Client: A leucine on a target helix stands out at this site, nestled between both helices of an 80-residue minibinder. The target is a stress-response A/B barrel domain-containing protein from Atheliaceae, possibly just one domain of it.

The target sequence is: MAIVHALIVKGKAEAIANPDLFASKVIAGFATVDIVKSVRAGYSINGAEQHKGYNFTLLLEFEDEAALKTYLEAPELKAKKAEFLDPLVEDIIIIDFKY

The starting binder is: MSEEERELRRTLRRLRRQMRALEPALRAAIRVLEQAEAAGENDEANRARILEVIDLAKGFLEASRAQYRRVMRELRKVLQ

The predicted pose of the binder on its target:
Amino acid sequence: MAIVHALIVKGKAEAIANPDLFASKVIAGFATVDIVKSVRAGYSINGAEQHKGYNFTLLLEFEDEAALKTYLEAPELKAKKAEFLDPLVEDIIIIDFKY
Amino acid sequence: MSEEERELRRTLRRLRRQMRALEPALRAAIRVLEQAEAAGENDEANRARILEVIDLAKGFLEASRAQYRRVMRELRKVLQ
């Protein structure tokens, strides 16, 4: 059983202006986090009528719910989010799910 | 297998995953720079932002590669 922490993002103007650069920065920032099993990110390929401006998604995969809790509570991991993601985020929807 | 060997192999697998994510991220950032320069639409501020991301990804990749080599050396000692 895997846990996905999905961050569905409305990016600030700077992120939208250079989407591939933004995605590269986010992936690089989270690639070094040991407890995260995989990092995937990308921009929407569909139009704003459907995504309503939430045009970027980051998917972090965890072994189980305990690993996700450790990530969410770790000050070091919160600092990574603040450095690599938050400055470019206008708004964010978070969805955690199992598969 | 010893516990020490098991830990070293786990670390090597982790570092390989990091490098596999960082290598394409670095290539993508370099491609952004190349495209911006070819299009003639790369003012100094935009260039600096792109280079910052390239330097970031390159630094993480270089650190991961260096650590990988160190751990490989330790593993060879354990296996001999």
């Amino acid at each position: 059983m895997a846990i996905v922490h999905a961050l569905i993002v409305k990016g600030k103007a700077e992120a939208i202006a250079n989407p591939d650069l933004f995605a590269s920065k986010v992936i690089a920032g989270f690639a070094t986090v040991d407890i995260v099993k995989s990092v995937r990110a990308g921009y929407s390929i569909n139009g704003a009528e459907q995504h309503k401006g939430y045009n970027f998604t980051l998917l972090l995969e965890f072994e189980d719910e305990a690993a996700l809790k450790t990530y969410l509570e770790a000050p070091e991991l919160k600092a990574k989010k603040a450095e690599f993601l938050d400055p470019l985020v206008e708004d964010i929807i978070i969805i955690d799910f199992k598969y | 297998m010893s516990e020490e060997e098991r830990e070293l192999r786990r670390t090597l697998r982790r570092l390989r995953r990091q490098m596999r994510a960082l290598e394409p991220a670095l290539r993508a950032a370099i491609r952004v720079l190349e495209q911006a320069e070819a299009a003639g639409e790369n003012d100094e501020a935009n260039r600096a932002r792109i280079l910052e991301v390239i330097d970031l990804a390159k630094g993480f990749l270089e650190a991961s590669r260096a650590q990988y080599r160190r751990v490989m050396r330790e593993l060879r000692k354990v296996l001999q």

How do they meet?

Consultant: All structures and binding effects here are computed, not measured. That leucine, target Leu21, lies against binder Val32, Ile50 and Val53. Farther along, binder Leu22 and Phe60 meet target Ala28, and binder Arg14 forms a salt bridge with target Asp34. Each design is compared with the reference, the best so far, beginning with this one.

Client: Is binding better after I50V, in the binder's second helix, or not?

Consultant: It's predicted to be far worse. Ile50 rests on target Leu21, whereas the valine design has no reliably modelled placement. Valine is one carbon smaller and may fall short of that leucine.

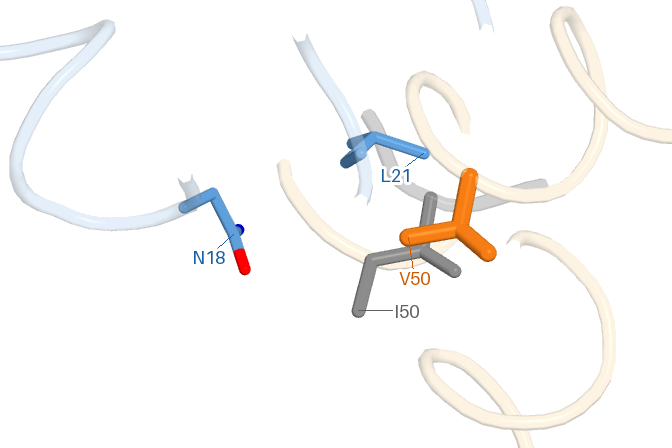
I50V near target Asn18 and Leu21, with the old side chain gray, the new one orange and target residues blue. Here and below, any dashes link polar atoms that lie close in one sampled model; some don't hold up in repeat predictions, and the text doesn't count them.

Client: Could A29M, in the first helix, boost affinity for the target?

Consultant: No, predicted binding drops sharply. Ala29 only grazes target Leu21 and Ser24, and with methionine the binding arrangement becomes uncertain. There may be too little room for a long side chain.

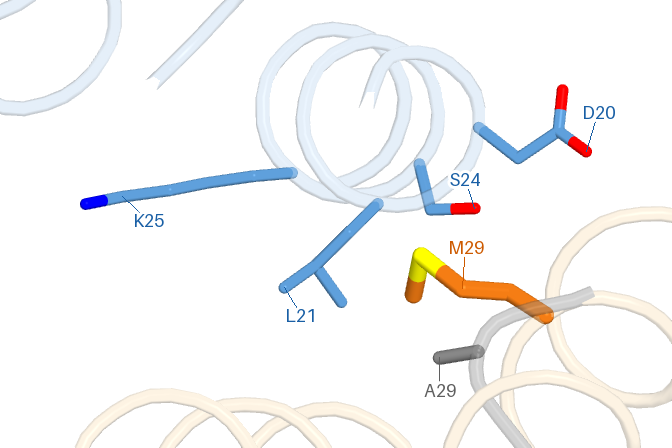
A29M laid onto the earlier design's pose, with target Asp20, Leu21, Ser24 and Lys25.

Client: If L56D were the only difference from the reference, would binding remain the same?

Consultant: No, it's expected to decrease greatly. Leu56, in the second helix, leans on target Phe84, and aspartate leaves no convincing complex. A short, charged side chain is probably a poor partner for that aromatic ring.

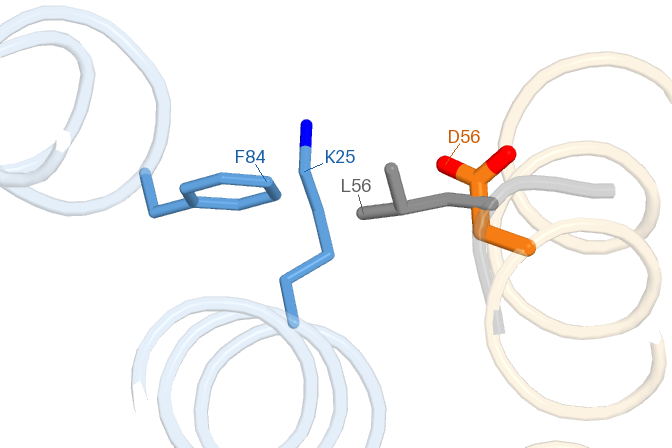
L56D beside target Lys25 and Phe84.

Client: Is binding better after A21T, in the first helix?

Consultant: Better, yes, by prediction, so this becomes the reference. Binder Ala21 skims target Ile27 and Ala31, while threonine settles against Ala31. Its modest extra bulk plausibly closes a gap.

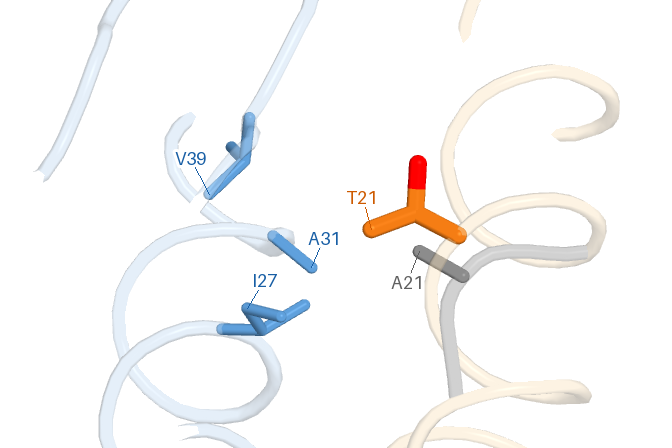
A21T with target Ile27, Ala31 and Val39.

Client: Could the neighboring mutation L22D strengthen binding?

Consultant: No, it's predicted to weaken it severely. Binder Leu22 covers target Ala28 and Ala31, but the aspartate design cannot be placed with confidence. Those alanine methyl groups presumably offer a carboxylate nothing to replace the water it would shed.

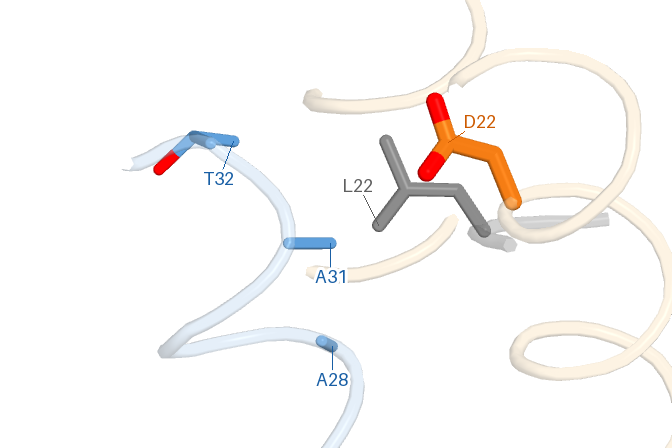
L22D laid onto the earlier design's pose, with target Ala28, Ala31 and Thr32.

Client: With A57I alone, in the second helix, would binding stay the same?

Consultant: No, computed binding increases, and the mutation is carried forward. Ala57 hardly reaches target Ala28, whereas isoleucine presses on both Ser24 and Ala28, probably filling space over these small residues. Binder Ala25 also shifts its packing from target Ile27 to Ser24, and binder Leu56 picks up target Lys25.

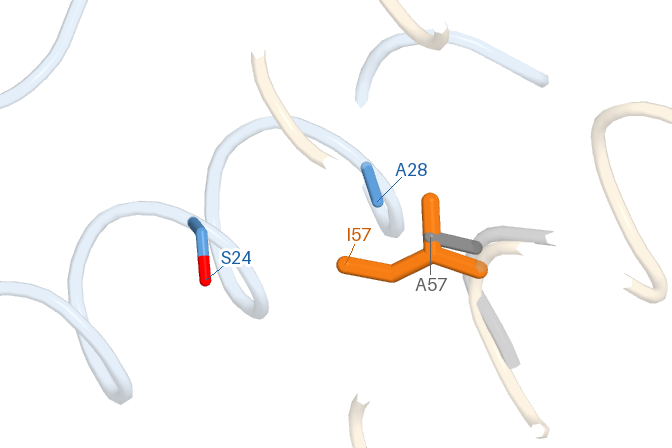
A57I beside target Ser24 and Ala28.

Client: Is binding better after I50L, or not?

Consultant: It's much worse in the prediction. Leucine touches target Leu21 just as isoleucine does, so the contacts don't explain the loss. Since valine also fares badly, isoleucine's exact shape seems to matter.

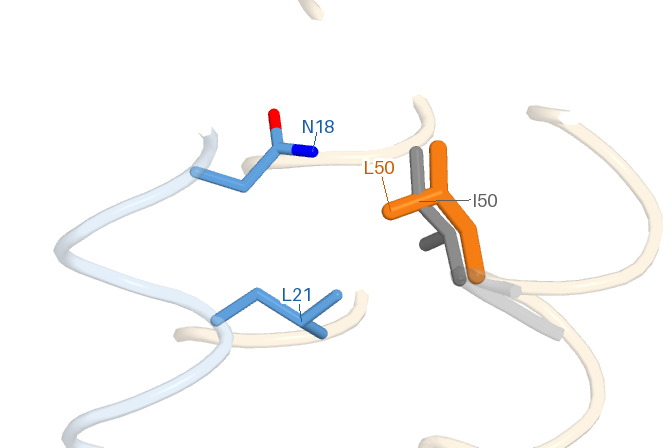
I50L near target Asn18 and Leu21.

Client: Could N46Y, in the second helix, raise affinity?

Consultant: No, it lowers predicted affinity. Asn46 hydrogen-bonds to Asn18 in a target loop. Tyrosine keeps that bond and adds packing against the same residue, which leaves the decline unexplained.

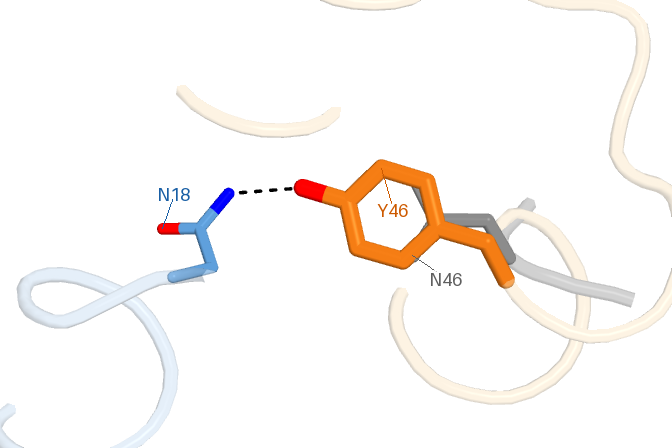
N46Y beside target Asn18.

Client: If only Q18L changed, in the first helix, would binding hold steady?

Consultant: No, a large decrease is predicted. In the reference, binder Gln18 lies against target Thr32 and hydrogen-bonds to Asp34. With leucine, no dependable pose emerges. Leucine cannot make that bond, which suggests the polar amide matters here.

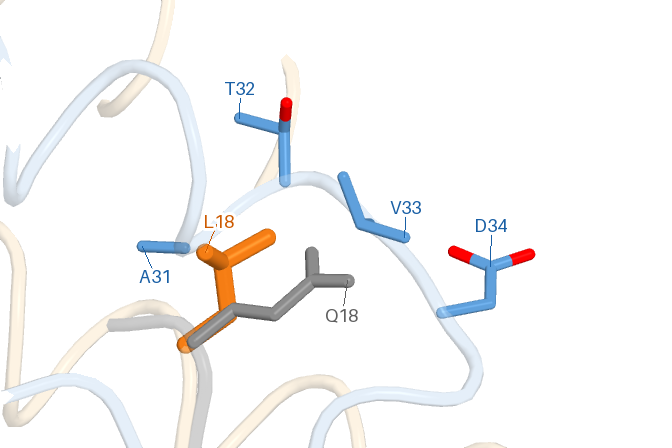
Q18L laid onto the earlier design's pose, with target Ala31, Thr32, Val33 and Asp34.

Client: Is binding better after N46R?

Consultant: No, it's modelled as worse. Arginine preserves the hydrogen bond to target Asn18, but binder Val32 loses touch with target Leu21. Taken with the tyrosine result, this may mean compact asparagine makes the bond more comfortably than larger residues do.

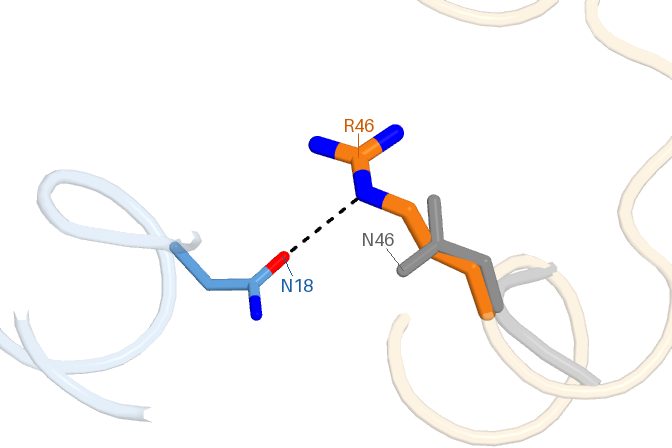
N46R beside target Asn18.

Client: Could A28V+R49Q boost affinity?

Consultant: Yes, predicted binding improves, and both mutations join the reference. In the first helix, binder Ala28 only brushes target Ser24, while valine rests against target Asp20. In the second, Arg49 grazes target Leu21, while glutamine lies against target Phe22. Firmer packing at this end may be the reason, but neither mutation can take the credit alone.

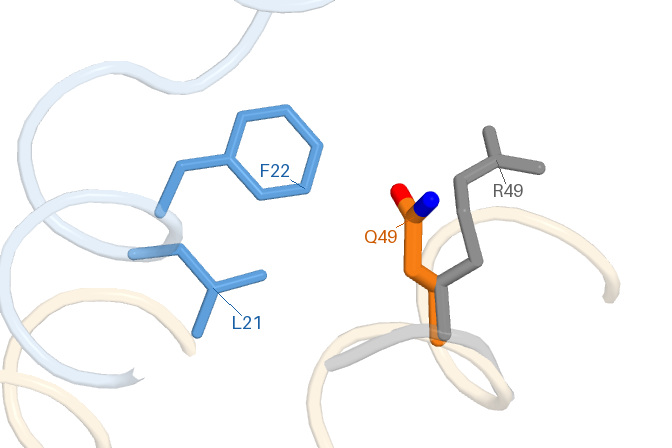
R49Q with target Leu21 and Phe22.

Client: If Q67R were the only difference, would binding remain the same?

Consultant: Yes, it's expected to stay about the same, and the reference keeps glutamine. Neither side chain at this second-helix position makes lasting contact with the target, which probably explains the indifference.

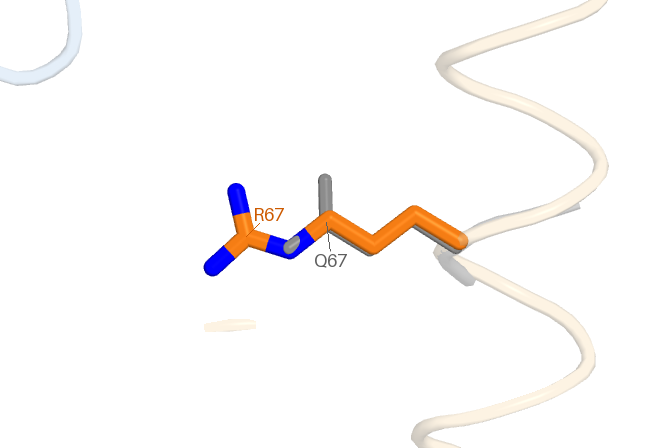
Q67R, with no target residue close enough to be drawn.

Client: Is binding better after T21Y+Q49K, or not?

Consultant: It's predicted to be worse. Tyrosine retains threonine's contact with target Ala31, extends to Ser38 and Val39, and hydrogen-bonds to Ser38. Lysine gives up glutamine's contact with target Phe22 and scarcely reaches Leu21. That loss may outweigh the gains, or the ring may fit awkwardly; this design cannot separate the two.

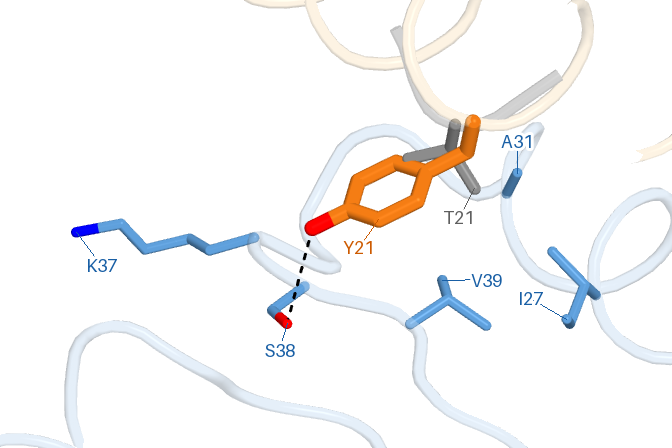
T21Y with target Ile27, Ala31, Lys37, Ser38 and Val39.

Client: Could I57L tighten binding?

Consultant: No, computed binding falls steeply. Leucine keeps isoleucine's contact with target Ala28 but loses Ser24, and binder Val32 comes away from target Asp20 and Leu21. Moving the side chain's branch point seems to alter how the whole binder sits.

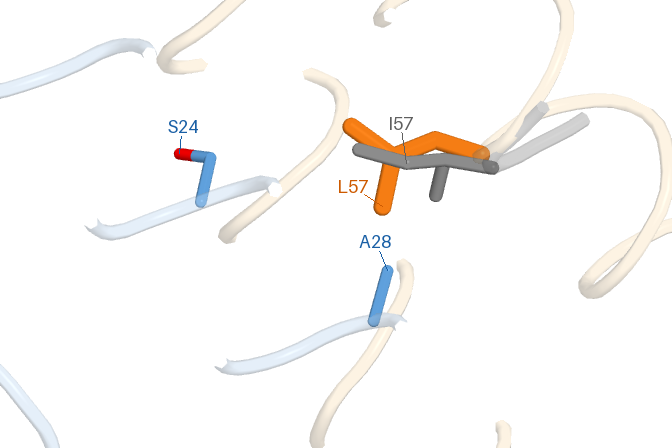
I57L beside target Ser24 and Ala28.

Client: Would binding stay level with just A25S, in the first helix?

Consultant: Yes, the prediction is roughly unchanged, so alanine stays. Binder Ala25 lightly touches target Ser24 and Ile27, and serine sits more firmly against Ser24. Either small residue appears to fit.

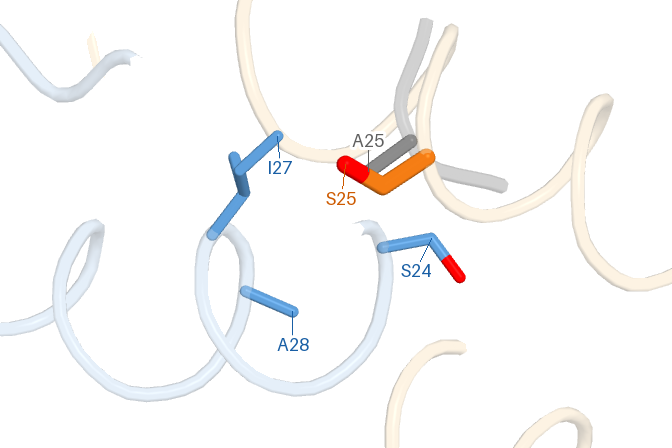
A25S with target Ser24, Ile27 and Ala28.

Client: Is binding better after L22M+L56F?

Consultant: No, it's modelled as far worse. Binder Leu22 covers target Ala28 and Ala31, while methionine shifts to Ala31 and Thr32. Phe56 keeps leucine's contacts with target Lys25 and Phe84 and adds Gly29, and binder Gln18 gains a hydrogen bond to the backbone of target Ala31. The shifted methionine or the bulky ring could be responsible, or both.

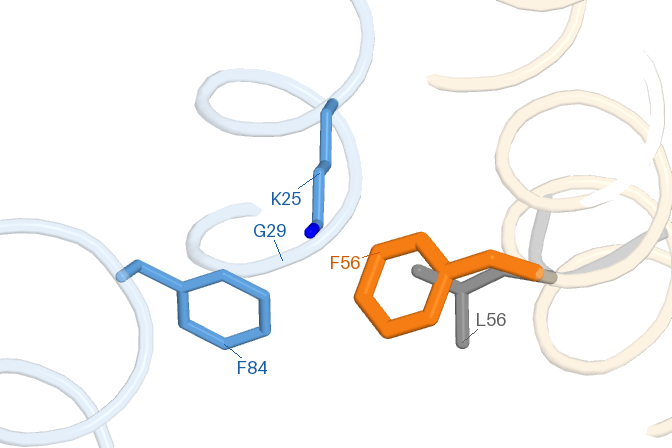
L56F with target Lys25, Gly29 and Phe84.

Client: Could A29L+L56F boost affinity?

Consultant: No, predicted affinity is greatly reduced. Leu29 presses on target Leu21 and Ser24, which alanine only grazes, while position 56 swaps target Lys25 and Phe84 for Ala28 and Thr32. Binder Arg17, Gln18 and Asn46 gain hydrogen bonds, yet binder Val32 and Val53 lose target Leu21, and Ile57 loses target Ser24. The added bulk may lever the binder out of position, though neither mutation is isolated.

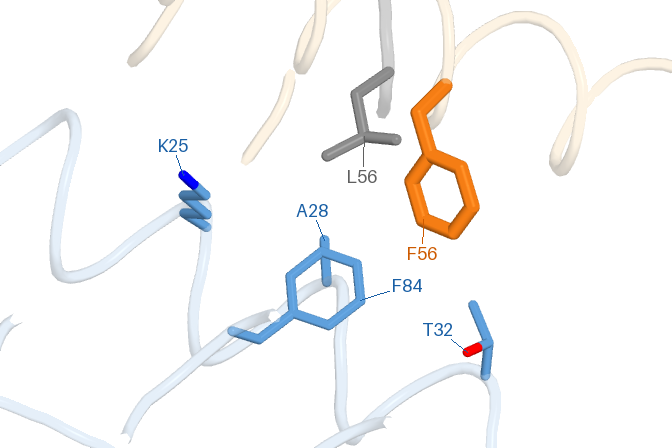
L56F with target Lys25, Ala28, Thr32 and Phe84.

Client: If L22R were the only change, would binding remain the same?

Consultant: No, it's expected to decrease sharply. Arginine keeps leucine's contacts with target Ala28 and Ala31 and hydrogen-bonds to that Ala28's backbone. Binder Asn46 gains a bond to target Asn18, while binder Phe60 trades target Thr32 for Gly29. As with aspartate, charge seems ill suited to this nonpolar patch.

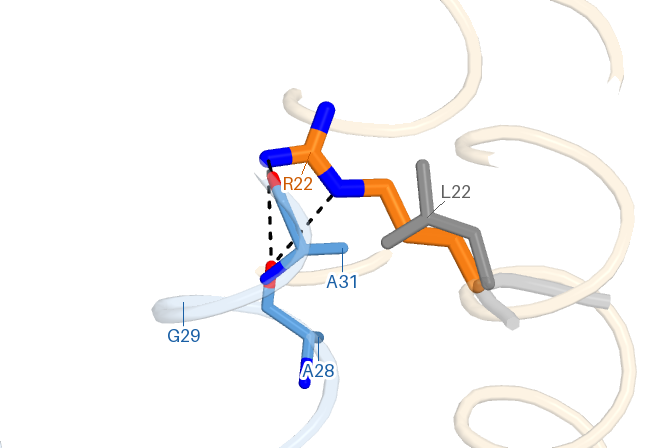
L22R with target Ala28, Gly29 and Ala31.

Client: Is binding better after I57H, or not?

Consultant: It's far worse by prediction. Like isoleucine, histidine meets target Ser24 and Ala28, and it adds hydrogen bonds to the serine's side chain and backbone. Binder Ala25 gains a backbone bond to that serine and packing against target Ile27. However, binder Val32 loses target Asp20 and Leu21, as with I57L, suggesting that shape at position 57 governs packing farther away.

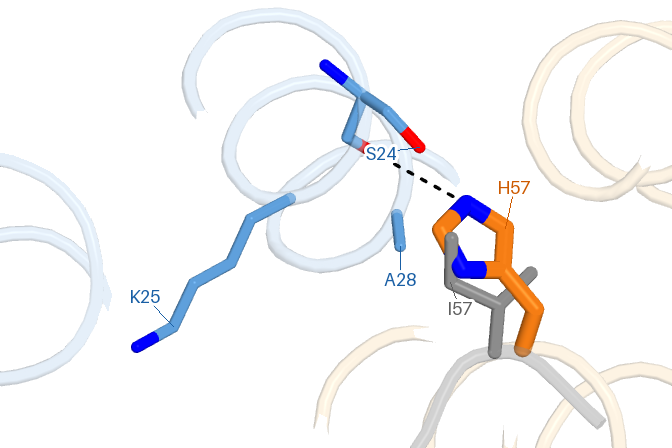
I57H with target Ser24, Lys25 and Ala28.

Client: Which design comes out best overall?

Consultant: The one carrying A21T+A28V+R49Q+A57I. It is predicted to bind far better than the start, with a confidently modelled interface.

Its sequence is: MSEEERELRRTLRRLRRQMRTLEPALRVAIRVLEQAEAAGENDEANRAQILEVIDLIKGFLEASRAQYRRVMRELRKVLQ

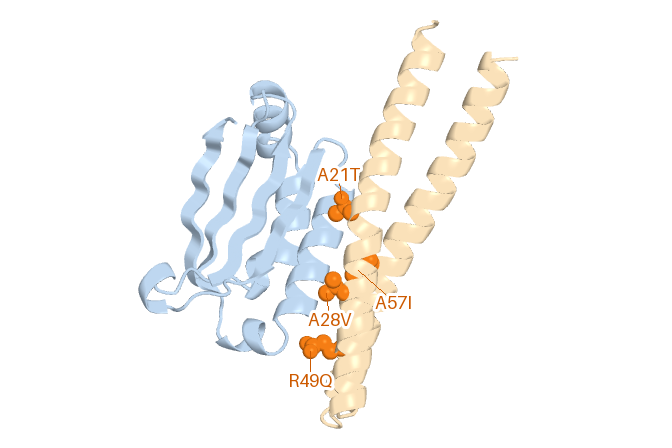
The final complex, with the target pale blue, the binder pale orange and side chains that differ from the start as orange spheres.

Client: So what does this target want from a binder?

Consultant: The predictions favor closely fitted, mostly nonpolar side chains along the target helix. Binder Val32, Ile50 and Val53 surround target Leu21. Binder Leu22, Ile57 and Phe60 cover target Ala28, and binder Leu56 and Phe60 meet target Phe84. Isoleucine is preferred at binder positions 50 and 57, where even leucine fares badly.

Around that core, they favor binder Thr21, the pairing of Val28 with Gln49, a small residue at 25 and asparagine at 46. Polar Gln18 faces target Asp34 alongside the binder's Arg14 salt bridge.

They disfavor charge at binder position 22, aspartate at 56, leucine at 18 and bulk at 29. Extra hydrogen bonds are no guarantee of better predicted binding, especially when the packing around target Leu21 is lost.